# Nanobody mutations against a Pseudomonadota response regulator

Target, a response regulator transcription factor (possibly a single domain): MTCLICVVDDDASFRSAITSLLHSIGYTVAAFGSAEEFLDSGRVADTACLISDVQMSGMNGFELQTRLRENGQQLPIIFVAASPGEKAREQAVRSGALAFLGKPFSEDKLMSLLDQVDRDLRSG

Starting nanobody (VHH): EVKLVESGGGLVQPGGSLRLSCAASGSTRIIYLMGWYRQTPGKQRDLVADIWIVEDTNYGDSVKGRFTISRDNTKNTVYLQMNSLKPEDTAVYYCYGHNMLSGDYWGQGTQVTVSS

Co-folded model of the target and the binder:
């Protein structure tokens, strides 16, 4: 069963690095430079887990989550942020995100997290 | 059903230490955020500390530098090391857990009393 991970981040280098990593460990990946691009992509319904930057121009990561919820599309979200503050972390907790990762984070940490998410989604 | 079971509370003198543990059992669900809140009579529960499964931590201002939270993901267990305890740390300490897919979990609480 193919597991689609979507990545939303306006940093092209980060998108490229994460795409390469996730492909190397067996995930199908689609990456987008903006929240709007993701929403218009036709990939939302197929997404098993979304990795989204919080800090983006236009629609930010939390606004994206709200838009998805308004559209009846609740999906697991891991937020990432380059300069995580207590306010953003608190908001991620209140919103029910799967995790909140400060950039830079280790590849091992992300891989372990996604492996655990994958197991959780398959268990009852 | 996930159940959170606290241990390690008790009576301790000012300046002393205690270590709280909270184990999650019952379900195979992963608990992505675990932590501790505390409550004194007549007040709301206040955050003491929490820790994401990726070990990113947060602390309440009054405990920074004195308390350390950690977790063992293989045992679904969270620990709170409480050092340099003060009378104002006296409270019921509640274990807390969160999984987006299954909701919030609370332990029944363990009393910590700091008194000479």
């Amino acid at each position: 069963m193919t597991c689609l991970i979507c990545v939303v981040d306006d940093d092209a280098s980060f998108r490229s690095a994460i795409t390469s990593l996730l492909h190397s460990i067996g995930y199908t990946v689609a990456a987008f430079g903006s929240a709007e691009e993701f929403l218009d992509s036709g990939r939302v319904a197929d997404t098993a887990c979304l990795i989204s930057d919080v800090q983006m121009s236009g629609m930010n990561g939390f606004e994206l989550q709200t838009r998805l919820r308004e559209n009846g599309q609740q999906l697991p979200i891991i937020f990432v942020a380059a300069s995580p503050g207590e306010k953003a972390r608190e908001q991620a907790v209140r919103s029910g995100a799967l995790a909140f990762l400060g950039k830079p984070f280790s590849e091992d940490k992300l891989m372990s997290l996604l492996d655990q998410v994958d197991r959780d989604l398959r268990s009852g | 059903e996930v159940k959170l079971v606290e241990s390690g509370g008790g009576l301790v003198q000012p300046g002393g230490s205690l270590r709280l543990s909270c184990a999650a059992s019952g379900s195979t669900r992963i608990i992505y955020l675990m932590g501790w809140y505390r409550q004194t009579p007549g007040k709301q529960r206040d955050l003491v500390a929490d820790i994401w499964i990726v070990e990113d931590t947060n602390y309440g201002d009054s405990v920074k530098g004195r308390f350390t939270i950690s977790r063992d993901n293989t045992k679904n267990t969270v620990y709170l090391q409480m050092n340099s305890l003060k009378p104002e740390d006296t409270a019921v300490y509640y274990c807390y857990g969160h999984n987006m897919l299954s909701g919030d979990y609370w332990g029944q609480g363990t009393q910590v009393t700091v008194s000479s």

The target site combined helix residues (E86, R89, V93, K109, L113, Q116, V117, D120, L121) with loop residues (P76, G96 to A99) and strand residues (F100, L101). Numbering is sequential along each chain, with no antibody scheme applied. All structures and outcomes here were computed, not measured.

## I30F + Y32V + T57V

The starting binder had no reliable pose, so CDR1 residues I30 and Y32 and CDR2 residue T57 had no assignable contacts. The predicted verdict was destabilizing for binding. The candidate also lacked a pose, leaving the reason unclear.

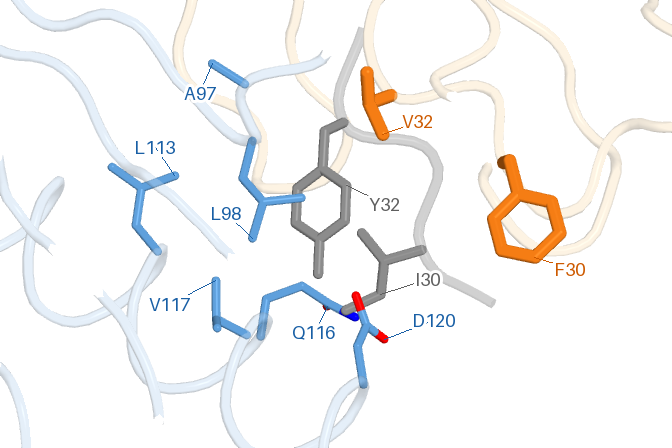
Y32V and I30F near target L98, Q116 and D120, with old side chains gray, new ones orange and target residues blue. The close-ups each come from a single predicted structure, whose polar contacts are dashed; the text goes by what most predictions agree on, which may be fewer bonds.

## Y32W + T57Q

This candidate enlarged Y32 and T57, again with no known contacts to go on. Against the starting design, it was predicted to be a poorer binder. No dependable pose emerged to explain why.

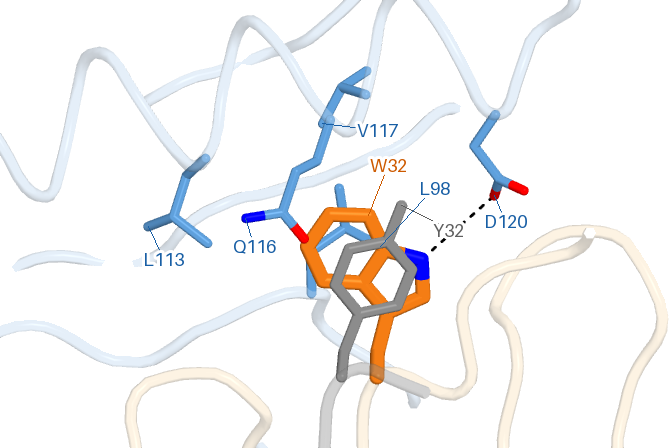
Y32W near target L98, V117 and D120.

## I30S + L101Y

Hydroxyl-bearing side chains replaced I30 in CDR1 and L101 in CDR3, neither of which had established partners. The pair was predicted to enhance affinity greatly and became the best design so far. S30 hydrogen-bonded to target Q116 and D120, while Y101 rested against target P76. A small hydroxyl plausibly suited that polar helix surface, although the two mutations could not be separated.

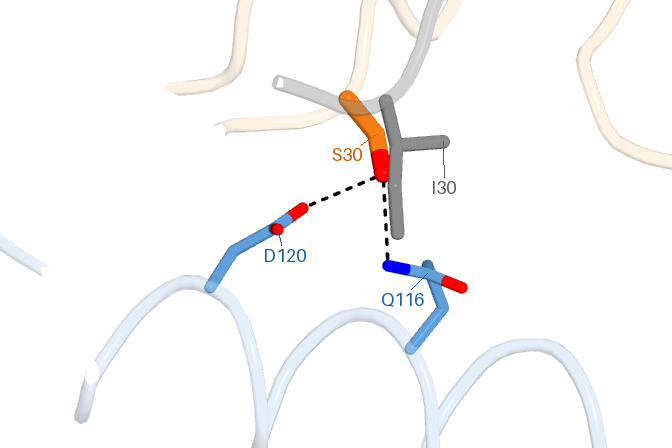
I30S beside target Q116 and D120.

## S30Y + Y32A + W52F

Besides the S30 bonds, this candidate altered Y32, which bonded to target D120 and lay against L98, L113 and V117, and CDR2's W52, which covered target R89, A92, V93 and A97 to F100. Grafting these mutations on loosened the predicted grip sharply. No reliable pose remained, perhaps because CDR1 lost both its small hydroxyl and its ring.

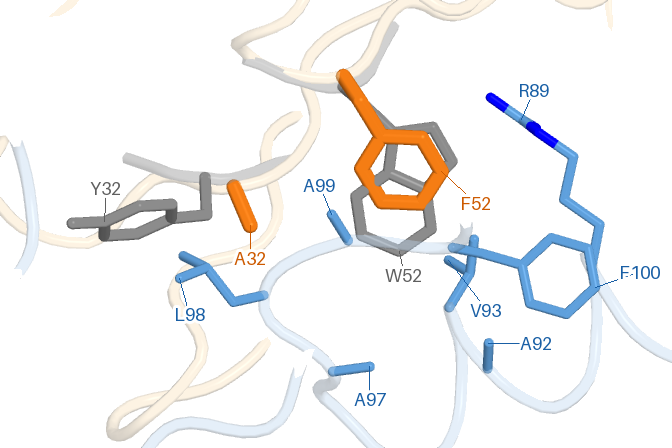
W52F and Y32A with target R89, V93, L98 and F100.

## S30N + D56N + T57H

S30 bonded to target Q116 and D120. In CDR2, D56 formed a salt bridge with target R89, which T57 only grazed. The predicted verdict was strongly destabilizing, with no credible pose. Neutralizing D56 removed a counter-charge for R89 and may have contributed, as may the larger residue at 30.

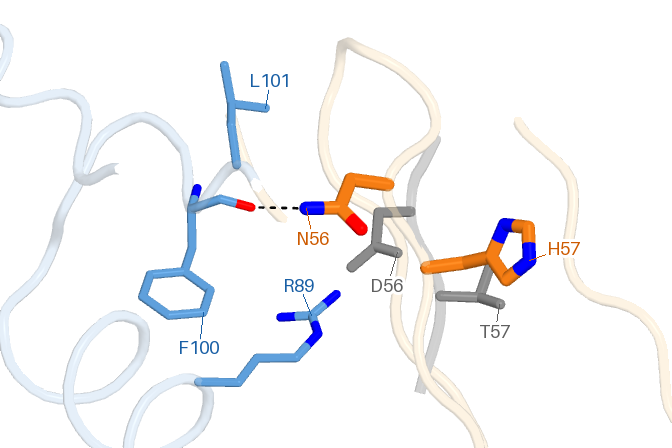
D56N and T57H near target R89, F100 and L101.

## S30I + V54T + H98Y

S30 was reverted along with changes to V54 in CDR2, which touched target K109 and L113, and H98 in CDR3, which touched target V93 and G96 and bonded to the A97 backbone. The candidate was predicted to be a much poorer binder. T54 and Y98 both made hydrogen bonds to the target backbone, but I30 merely leaned on target Q116 and D120. Losing the serine's bonds probably outweighed the gains.

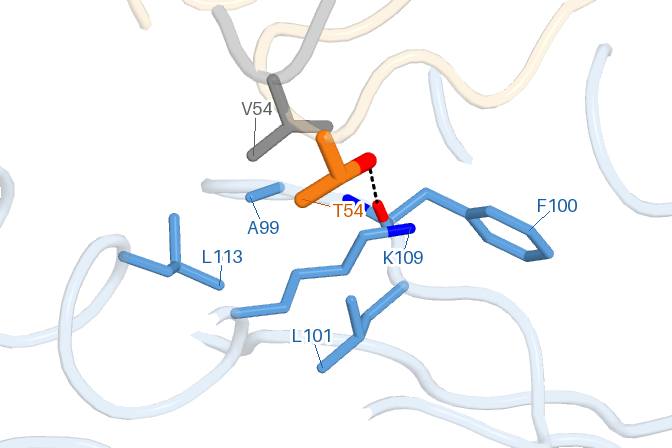
V54T near target F100, K109 and L113.

## R29L + H98Y + M100I

R29 in CDR1 bonded to the backbone of target D120, and H98 to that of target A97. M100 in CDR3 lay among target P76, V117, D120 and L121. These mutations were predicted to enhance affinity and were carried forward. L29 still touched D120 without the bond, Y98 kept its bond and added packing on A97, and I100 also reached target L98. Fuller coverage of this largely nonpolar patch was a likely reason, with no single mutation isolated.

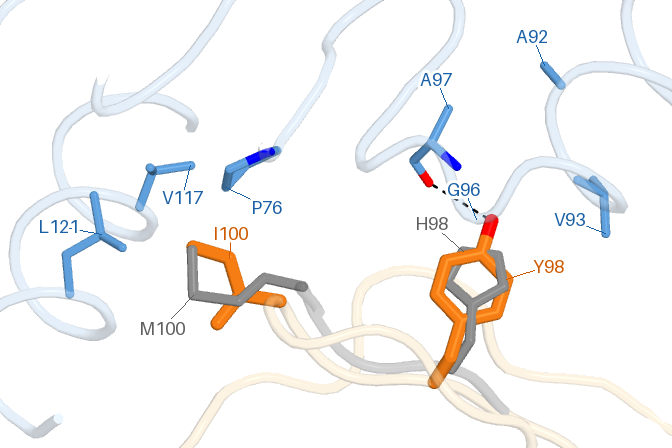
M100I and H98Y with target P76, V93, A97 and V117.

## S30Y + W52F

S30 still bonded to target Q116 and D120, and W52 spread from target R89 to F100. Grafting this pair onto the best design so far greatly loosened its modelled grip. Y30 retained only packing and a backbone bond with D120, F52 covered less surface, and Y98 lost its bond to target A97. Tyrosine was probably too long to reproduce the serine's bonding.

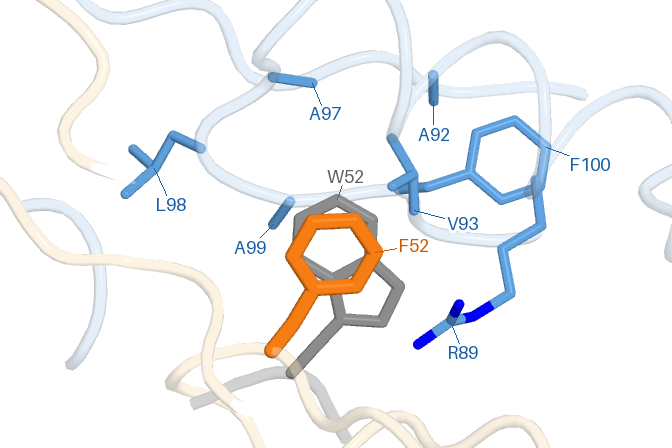
W52F with target R89, V93, L98 and A99.

## S30G + L33Y + D50E + I100V

Alongside S30, this candidate changed L33 (CDR1, against target V93), D50 (CDR2, salt-bridged to target R89) and I100 (between target P76 and the D120 helix). The predicted verdict was strongly destabilizing. Y33 and E50 kept the old partners, but G30 had only its backbone bond to D120, and V100 no longer reached target V117, D120 or L121. Both shortened residues likely weakened the hold on that helix.

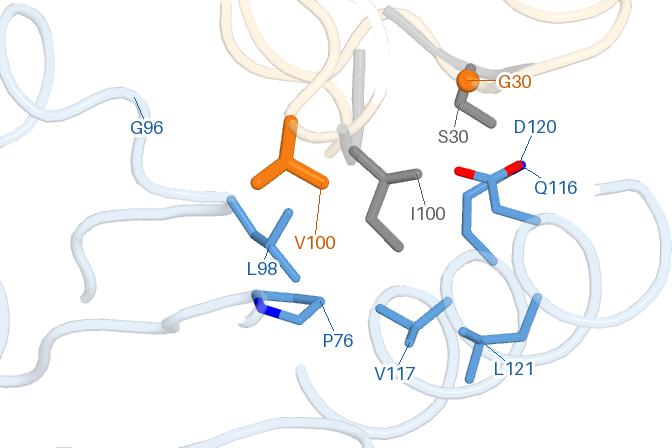
I100V and S30G with target P76, Q116, V117 and D120.

## W52F + V54T + N58S + G103Q

W52 covered the target patch around V93 and L98, V54 touched target K109 and L113, and N58 in CDR2 touched target R89. G103 in CDR3 had no lasting contact. The candidate was predicted to be a better binder and became the best design so far.

F52 gave up target A92 and A97, T54 and S58 kept the same partners, and Q103 stayed unengaged. Framework D61 came near the like-charged target E86. These contacts did not explain the gain, but W52F and V54T were evidently tolerable here, which pointed further to position 30 in their earlier combinations.

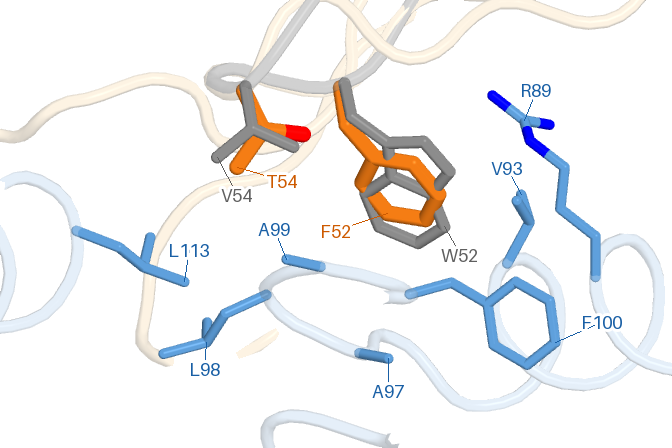
W52F and V54T with target R89, L98, F100 and L113.

## Y98P + Y101R

Y98 lay over target V93, G96 and A97, while Y101 by now only brushed target D120, L121 and G124. The change was predicted to reduce affinity greatly. Neither new residue held a contact, and I100 lost target P76. Proline offered neither an aromatic face nor a hydrogen-bond donor, and may have distorted CDR3.

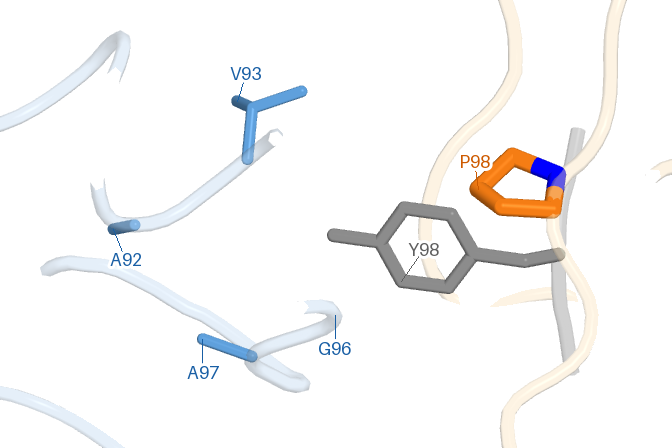
Y98P near target V93, G96 and A97.

## Y32R + Y101Q

Y32 packed against target L98, L113, V117 and D120, bonding to D120 and the V117 backbone; Y101 was peripheral. Grafting these mutations on severely loosened the predicted grip and left no trustworthy pose. Arginine could in principle pair with D120, but its charge probably suited the hydrophobic neighbours poorly.

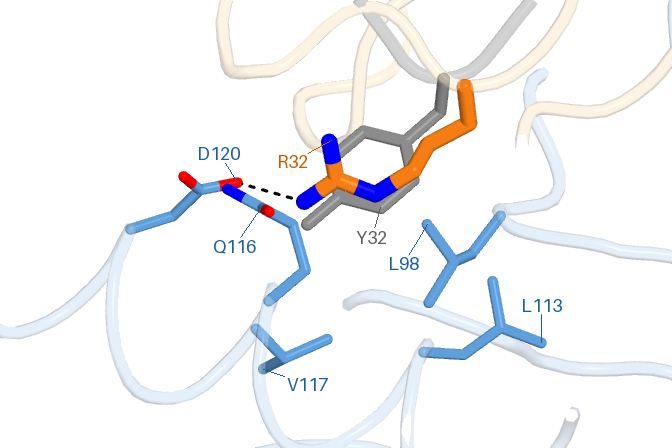
Y32R near target L98, L113, V117 and D120.

## L33R + Y98D

L33 and Y98 both rested on target V93, and Y98 also bonded to the target A97 backbone. The predicted verdict was strongly destabilizing. The binder shifted, neither new residue kept a contact, and D50 lost its salt bridge to target R89. The nonpolar surface likely offered nothing to compensate for burying charges.

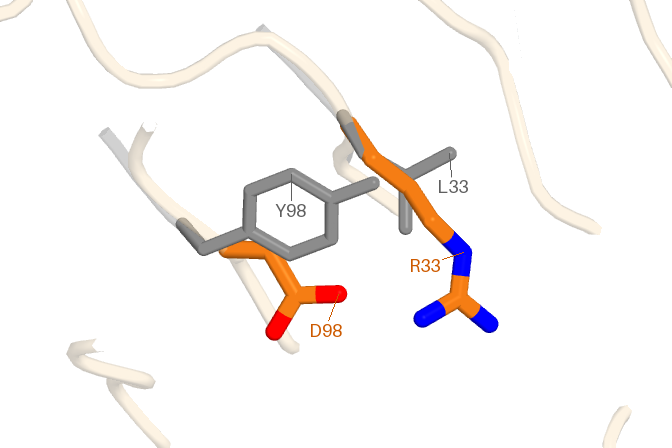
Y98D and L33R, with the old binder laid onto the new pose and no target residue near enough to draw.

## Y32L + I51T + F52H + Y101R

Y32 sat against the target's D120 helix, and F52 against target R89, V93 and L98 to F100. I51 in CDR2 only skimmed target R89, and Y101 was similarly marginal. The candidate was predicted to be a far poorer binder and had no reliable pose. Leucine could not supply the tyrosine's hydroxyl, and histidine may have been too polar for its patch.

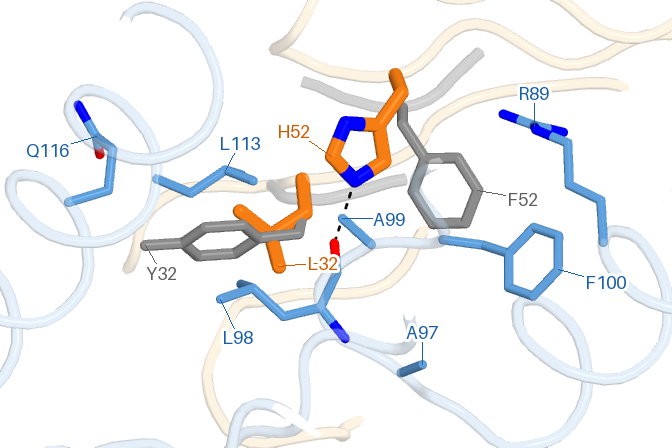
F52H and Y32L near target R89, L98, F100 and L113.

## Y32P + F52M + S102A

This candidate replaced the same two interface rings, plus S102 in CDR3, which lightly touched target R69, Q74, S95 and G96. It was predicted to reduce affinity sharply, and no pose could be assigned with confidence. Losing both flat aromatic surfaces seemed a likelier cause than trimming S102.

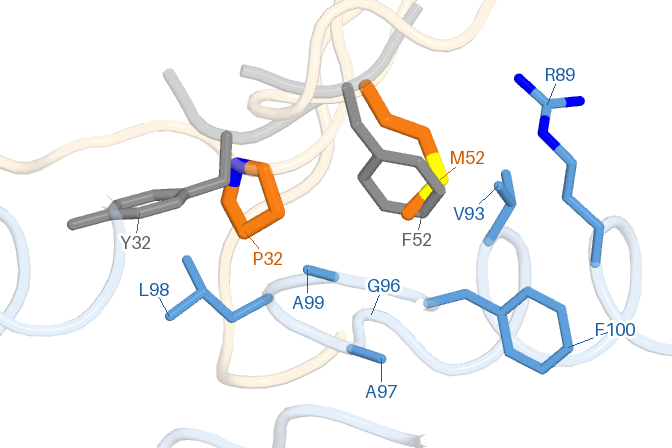
F52M and Y32P near target R89, V93, L98 and F100.

## L29H + D50W + S58W + I100F

L29 touched target D120, D50 paired with target R89, S58 lay against R89, and I100 filled the patch by target P76 and V117. Grafting in these rings greatly loosened the modelled grip. H29 bonded to target S123, W58 bonded to target E86, and F100 kept the isoleucine's partners. However, the R89 salt bridges from both D50 and D56 disappeared, a loss the new contacts probably could not offset.

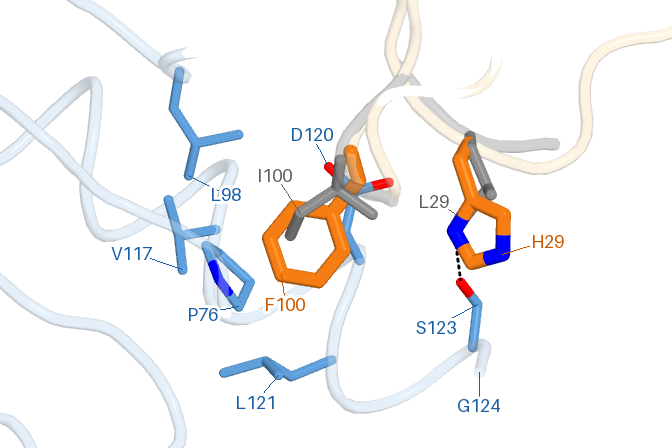
I100F and L29H with target P76, V117, D120 and S123.

## The final design and what the target wants

The best design overall carried R29L + I30S + W52F + V54T + N58S + H98Y + M100I + L101Y + G103Q. It had a confidently modelled interface and was predicted to bind far better than the start.

Final sequence: EVKLVESGGGLVQPGGSLRLSCAASGSTLSIYLMGWYRQTPGKQRDLVADIFITEDTSYGDSVKGRFTISRDNTKNTVYLQMNSLKPEDTAVYYCYGYNIYSQDYWGQGTQVTVSS

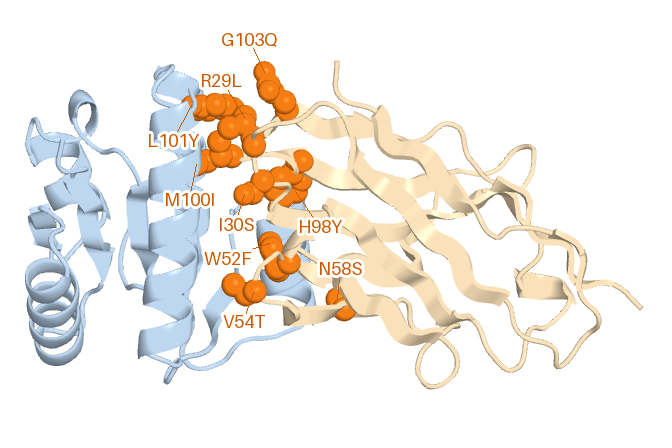
The final complex, with the target pale blue, the binder pale orange and side chains that differ from the start as orange spheres.

Mutations always came in groups, so preferences at single positions remained inferences. Against the target's Q116/D120 helix, the predictions favored serine at binder position 30 for its short-range hydrogen bonds, and tyrosine at 32 for combining packing with a hydroxyl. Over the nonpolar surface around target P76, V93, L98 and V117, they favored leucine at 33, phenylalanine or tryptophan at 52, tyrosine at 98 and isoleucine at 100. Acidic D50 and D56 complemented target R89, and framework K64 paired with target E86.

The predictions argued against replacing S30 or Y32, shortening I100, placing charge or proline against the nonpolar patch, and removing the acids around target R89. New hydrogen bonds elsewhere did not rescue candidates that gave up these core interactions.